# Mutating a helical minibinder against a hemerythrin-like protein

The starting design is a 79-residue minibinder that lays its first two helices against a helical face of its target, a hemerythrin-like domain-containing protein from Paenibacillaceae. All structures and changes in binding described here come from computation, with nothing measured in a lab.

Target sequence: MPHAVNSPLYALYMRYDQWKEEHDALYGRLLELCKLMRWNPGNFDYPFWGTHHRNVHEKFIPFMNDWQAHLAREKEIIYPIAKSAICGGRMGPAAVLEQEDVIAGQFYEAYLAAVKAEESPEDCLSRLLQVLMIIAEHFRVENETVVPAAERLLEEIEYIGS

Starting design: SSLEEYLEVLSLLVSLGEYMTPDQAQRMRDRLQALIDPEEEDDDDDDEEEEEERKEIKEYGRRQLETLDEKQARRAAAQ

Co-folded model of the target and the binder:
């Protein structure tokens, strides 16, 4: 099908810049979550775990909503590139990314269950940290392999079209 | 750079090492070890700037492993 063959390149060409802006913004929000989780002046210091957890939680939930929407867009825009031979073919990053998506979602659901069960703030923060560690690895894989490959492909398209 | 941003995230995650379970800490150690001993390394073609950057990244990884171990020791002592 000609439409099926052209759709991944067309989606990449038309939507990559918007996806990349979203990607970089979420990465910055991950960094800010890590900073907030470590040091929160409103908590005054380490012993105020309940207030600390609440402050982090209030930022974490919207981040995860936007992160999950971002993953849906990645499946349309980036995953075709991640599955292609241009991304190193030998080990292909797509399998790692898909596994991380599933595992991050599972730990996120476990976190929400822990909050609902009123587990200690320290235990909830440990579960939250697990999710952040998985998402950080997801960003690393994309930034190290998929993003450079996508940008190389876009440069080739521009060169051919000129 | 994307690498510099990742290293900053890693340093912040390591600073949260007292929250990490032993399994979480081991995953972080593996990630830091990959900075020290990357799977694909071709030093023969590196120029002086690239070689110095690689050396700095390896030293960063070693320092972060030390920090993580210290935080894990504090966690173990607190339990």
């Amino acid at each position: 099908m000609p439409h099926a063959v052209n759709s991944p390149l067309y989606a990449l060409y038309m939507r990559y810049d918007q996806w990349k802006e979203e990607h970089d913004a979420l990465y910055g929000r991950l960094l800010e979550l890590c900073k907030l989780m470590r040091w929160n002046p409103g908590n005054f210091d380490y012993p105020f775990w309940g207030t600390h957890h609440r402050n982090v939680h209030e930022k974490f939930i919207p981040f995860m909503n936007d992160w999950q929407a971002h993953l849906a867009r990645e499946k349309e825009i980036i995953y075709p590139i991640a599955k292609s031979a241009i991304c190193g073919g030998r080990m292909g990053p797509a399998a790692v990314l898909e596994q991380e998506d599933v595992i991050a979602g599972q730990f996120y659901e476990a976190y929400l269950a822990a909050v609902k069960a009123e587990e200690s703030p320290e235990d909830c923060l440990s579960r939250l940290l697990q999710v952040l560690m998985i998402i950080a690895e997801h960003f690393r894989v994309e930034n190290e392999t998929v993003v450079p490959a996508a940008e190389r492909l876009l440069e080739e398209i521009e060169y051919i079209g000129s | 750079s994307s690498l510099e941003e990742y290293l900053e995230v890693l340093s912040l995650l390591v600073s949260l090492g007292e929250y990490m379970t032993p399994d979480q800490a081991q995953r972080m150690r593996d990630r830091l070890q990959a900075l020290i001993d990357p799977e694909e390394e071709d030093d023969d073609d590196d120029d002086e700037e690239e070689e110095e950057e690689r050396k700095e990244i390896k030293e960063y990884g070693r320092r972060q492993l030390e920090t993580l171990d210290e935080k894990q020791a504090r966690r173990a002592a607190a339990q």

The binder's first helix runs along the target's Y27, L31, C34 and M37, presenting the nonpolar side chains V9, L12, L13 and L16, while its E8 forms a salt bridge with the target's K35. The second helix covers the target's M133, with Q24 and R27 hydrogen bonding to the target's Q130 and R31 pairing with its E137. Each mutant is built on and compared with the best design so far, called the reference. Mutations are always in the binder.

1. The first mutant combines L13Y, M20Y and R27S, and its predicted affinity is lower. In the reference, L13 rests on the target's C34 and M133, the loop residue M20 grazes L129 and M133, and R27 hydrogen bonds to Q130. The mutant cannot be placed with confidence, so its contacts are unknown. The tyrosines may crowd a nonpolar surface, and serine is probably too short to reach Q130, but the effects cannot be separated.

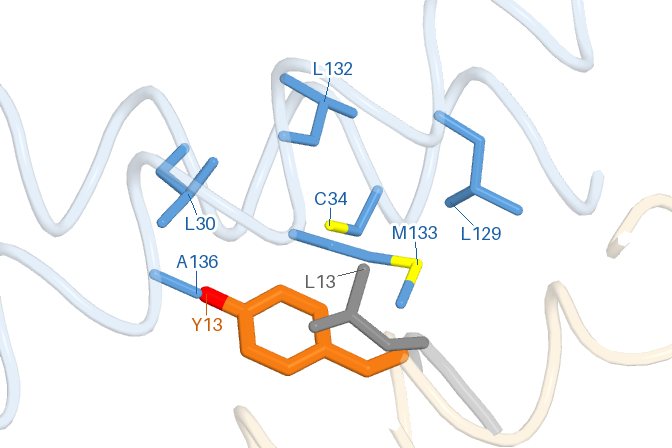
L13Y, laid onto the earlier design's pose, with the old side chain in gray, the new one in orange and target residues including C34, L129 and M133 in blue. These views use one predicted model apiece and draw its polar contacts as dashes; some don't hold up in repeat predictions, and the text doesn't count them.

2. With Y19M, the modelled interaction gets stronger. Near the end of the first helix, tyrosine only brushes the target's L125, S126 and L129, whereas methionine packs against M37 and L125. A flexible, nonpolar chain seems to settle into this greasy patch better than a rigid ring. The gain comes even though the binder's Y6 loses its backbone hydrogen bond to the target's Y27, and E8 loses its salt bridge. This mutant becomes the reference.

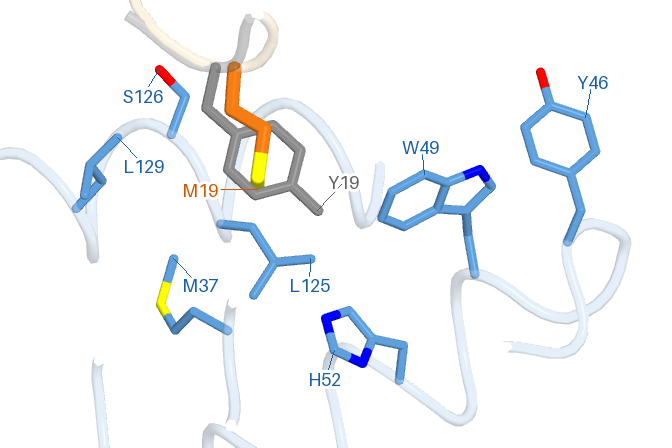
Y19M, with target residues including M37, L125, S126 and L129.

3. M28I comes out far behind in the prediction. In the reference, this second-helix methionine makes only light contact with the target's M133, and the mutant has no reliable pose. So small a contact does not explain so large a loss. Isoleucine branches close to the backbone, which may disturb the helix or its packing within the binder.

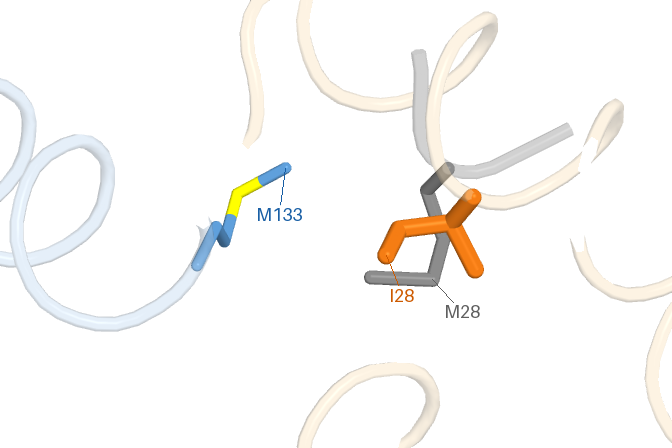
M28I, beside the target's M133.

4. Together, E5M, E18D and M28L make the binder much less likely to bind, by the model. Before the change, E5 lies against the target's Y27, while E18 and M28 just reach W39 and M133, respectively. No trustworthy complex emerges afterward. Position 28 may need methionine's slender shape, which would fit the isoleucine result too, but either of the other mutations could be responsible.

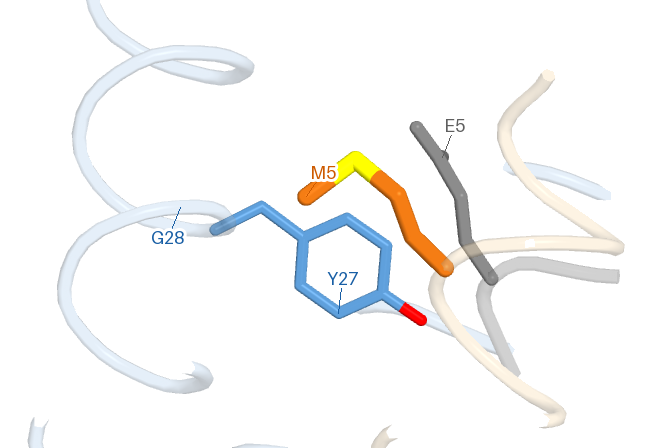
E5M, with the target's Y27 and G28.

5. S15K gives a much lower predicted affinity. The serine sits on the first helix at the edge of the target's R38, and the lysine mutant finds no convincing placement. Bringing a long, positively charged side chain next to an arginine plausibly causes repulsion.

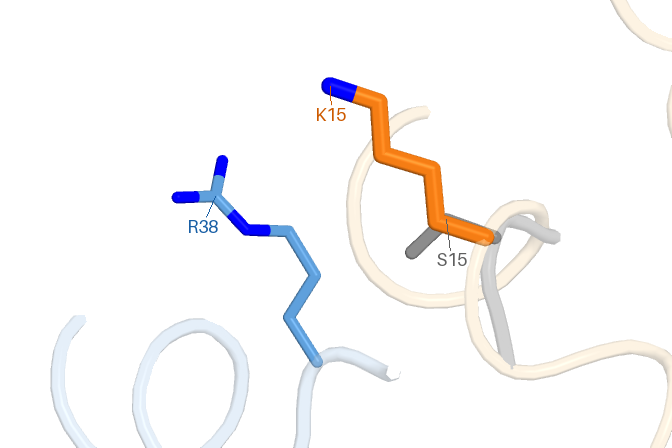
S15K, beside the target's R38.

6. The modelled interaction gets much weaker with M20R. From the loop between the helices, methionine lightly touches the target's L129 and M133. With arginine, the pose is uncertain. Both target residues are nonpolar, so a charged group would probably give up water there without gaining a partner.

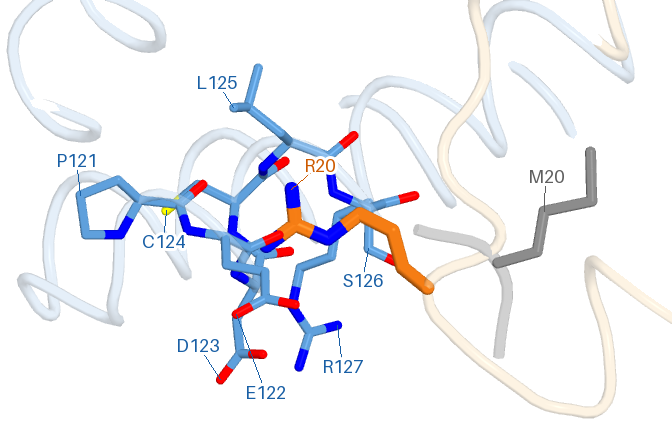
M20R, laid onto the earlier design's pose, with the target's stretch from P121 to R127.

7. Y6R leaves the binder far less likely to bind, by the model. In the reference, this first-helix tyrosine lies against the target's R140 and hydrogen bonds to E137. Arginine might in principle pair with that glutamate, but no dependable pose results. Removing the ring and putting a positive charge beside R140 may both be costly.

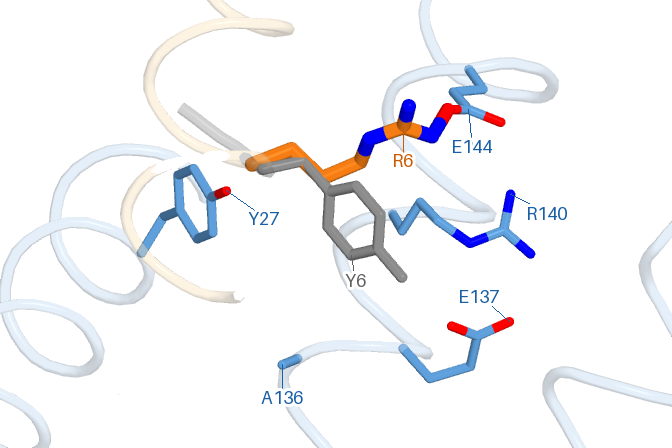
Y6R, with target residues including Y27, E137 and R140.

8. R27F comes out far ahead in the prediction. By now the second-helix arginine only skims the target's Q130 and M133, while phenylalanine packs properly on M133. Aromatic rings sit well against methionine, and this one likely covers nonpolar surface that arginine used poorly. Elsewhere, the binder's Y6 regains its backbone hydrogen bond to the target's Y27, and the binder's R31 loses its bond to the backbone of M133. The mutant becomes the reference, carrying Y19M and R27F.

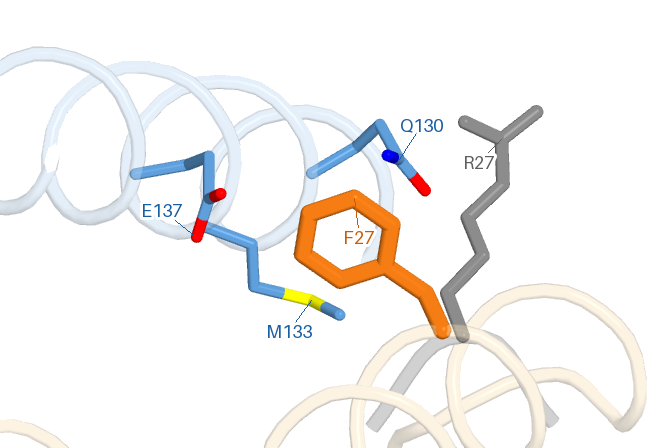
R27F, with the target's Q130, M133 and E137.

9. Predicted affinity is much lower for M20S. Methionine now packs on the target's L129, which serine hardly reaches. The losses spread: the binder's M19 comes off L129, L13 comes off C34, and Y6 again loses its backbone hydrogen bond. Taken with the arginine mutant and the combination containing tyrosine, this suggests that a long, flexible, nonpolar side chain at position 20 helps seat the whole helix.

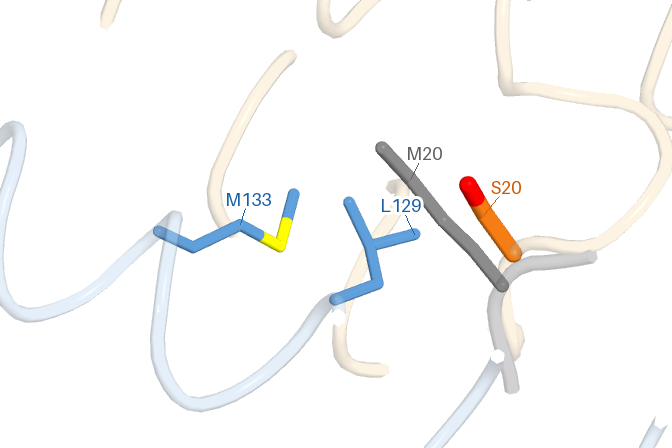
M20S, with the target's L129 and M133.

10. R31E makes the modelled interaction far weaker. The binder's arginine forms a salt bridge from the second helix to the target's E137, and the glutamate mutant cannot be positioned reliably. The likeliest reason is that the swap turns an attraction into a repulsion between acids.

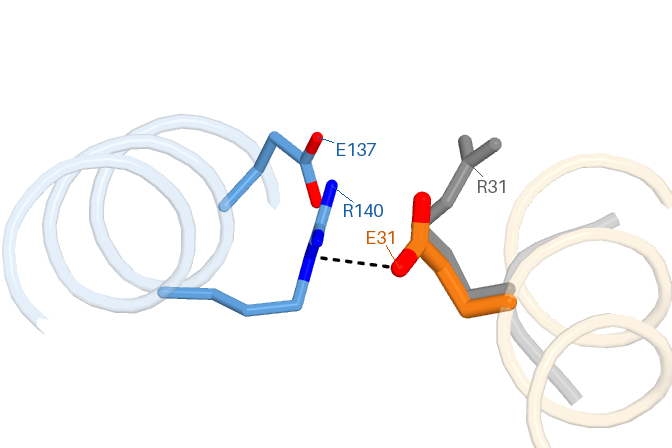
R31E, with the target's E137 and R140.

11. A mutant carrying E5P, Y6E and L12M falls far behind in the prediction. Proline keeps only a trace of E5's contact with the target's Y27 and may distort the first helix. E6 retains the backbone hydrogen bond and the contact with R140, and adds a hydrogen bond to N143, but sits near the like charge of the target's E144. M12 keeps the target's C34 and K35 while trading L31 for R38. The blame cannot be assigned from this mutant alone.

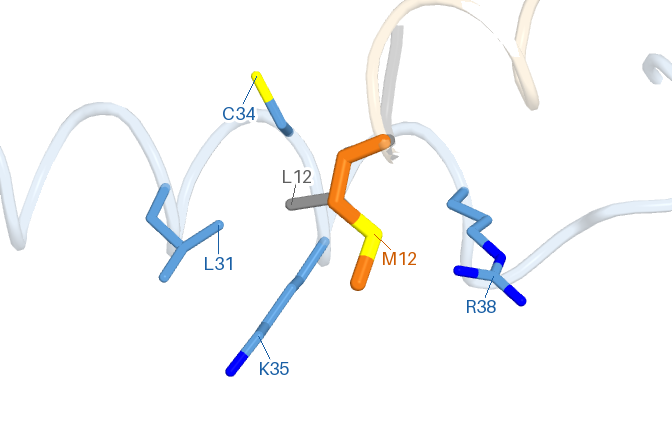
L12M, with the target's L31, C34, K35 and R38.

12. With S1M, the binder is much less likely to bind, by the model. The N-terminal serine has no steady contact, whereas methionine packs on the target's Y27 and N143. The binder's F27 also gains contact with E137, though its Q24 loses a hydrogen bond to the target's S126. These changes do not readily account for the drop, and they show that added contacts need not improve a prediction.

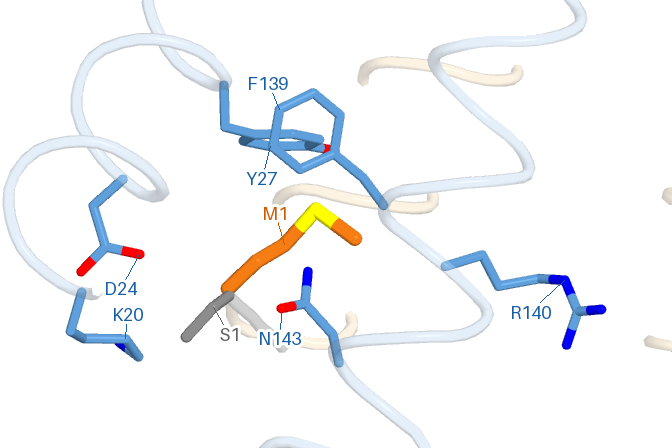
S1M, with target residues including Y27, F139, R140 and N143.

13. V9M leaves predicted affinity about the same. Valine packs from the first helix on the target's Y27 and L31, and methionine extends that to L30, C34 and A136. Meanwhile, the binder's L12 loses the target's L31, and Q24 loses its hydrogen bond to S126. The gains and losses may simply cancel. The reference keeps valine.

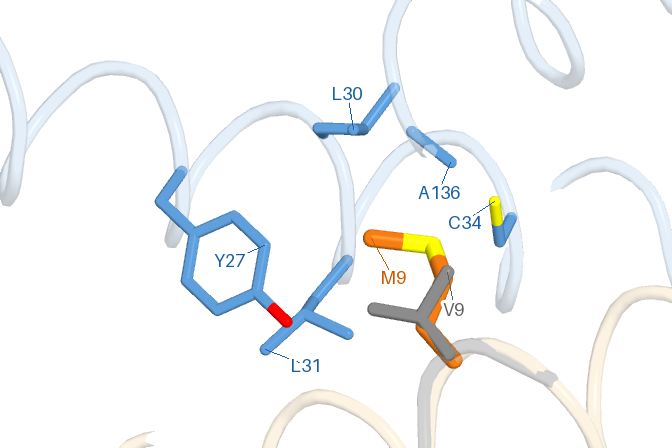
V9M, with the target's Y27, L30, L31, C34 and A136.

14. On its own, Y6E makes the modelled interaction weaker. Glutamate still lies against the target's R140, but it loses the backbone hydrogen bond to Y27 and approaches the negatively charged E144. New contacts from the binder's S1 to the target's Y27 and N143 do not compensate. Since arginine also loses here, the site appears to prefer an uncharged ring to either charge. The drop is smaller than in mutant 11, suggesting that E5P, L12M or both added to that loss.

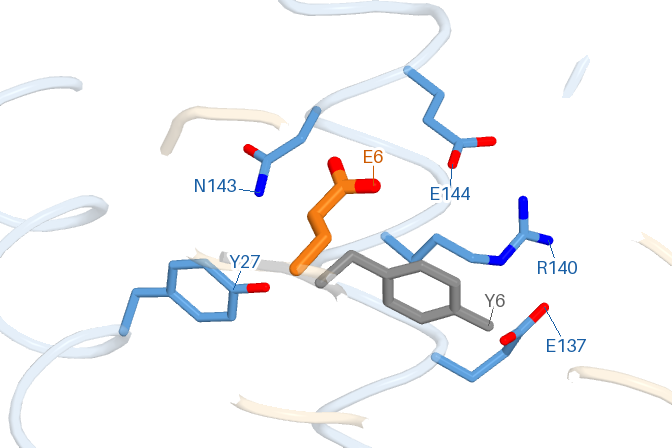
Y6E, with target residues including Y27, R140 and E144.

15. S2F, S15Q and L16F together give a higher predicted affinity. S2 has no steady partner in the reference, but F2 packs on the target's Y27, F139, R140 and N143. F16 keeps leucine's contacts with M37, R38 and L129 and also reaches F44 and L125. Q15 gives up serine's hydrogen bond and packing with R38. Elsewhere, the binder's E5, F27 and R31 gain packing on the target's L31, I134 and E137, respectively, while its V9, L12 and M19 lose Y27, L31 and M37. Rings filling space toward both ends of the first helix plausibly explain the gain, though no mutation is tested alone. All three are kept.

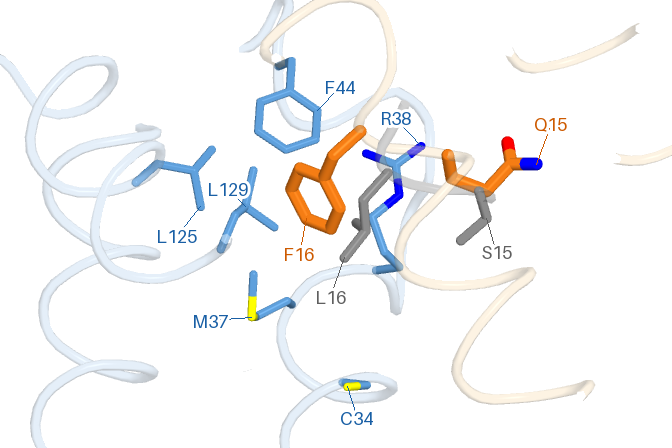
L16F and S15Q, with target residues including M37, R38, F44, L125 and L129.

Mutant 15 is the best design overall. It carries S2F, S15Q, L16F, Y19M and R27F, has a confidently modelled interface, and comes out far ahead of the start in the prediction.

Final design: SFLEEYLEVLSLLVQFGEMMTPDQAQFMRDRLQALIDPEEEDDDDDDEEEEEERKEIKEYGRRQLETLDEKQARRAAAQ

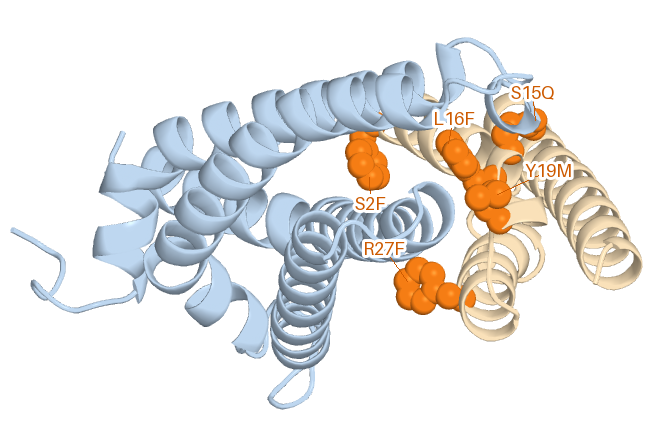
The whole final complex, with the target in pale blue, the binder in pale orange and the side chains that differ from the start as orange spheres.

Against this target, the predictions favor a largely nonpolar binder face with a few well-placed polar partners. The clearest preferences are phenylalanine at binder position 27 against the target's M133, methionine at 19 against L125, and methionines retained at 20 and 28. Tyrosine suits position 6, beside the target's R140. Phenylalanines at 2 and 16 extend the packing toward the target's F139 and F44, though their support comes from a combined mutant. Between them, positions 9, 12 and 13 supply aliphatic packing, and 9 accepts valine or methionine. Polar links in the best design run from the binder's R31 to the target's E137, from E8 to K35, and from Q24 to S126 and Q130.

The predictions disfavor either charge at binder position 6, lysine at 15 beside the target's R38, and glutamate at 31 facing its E137. They also argue against serine or arginine at 20, isoleucine at 28, and methionine at 1, despite the extra surface that it touches.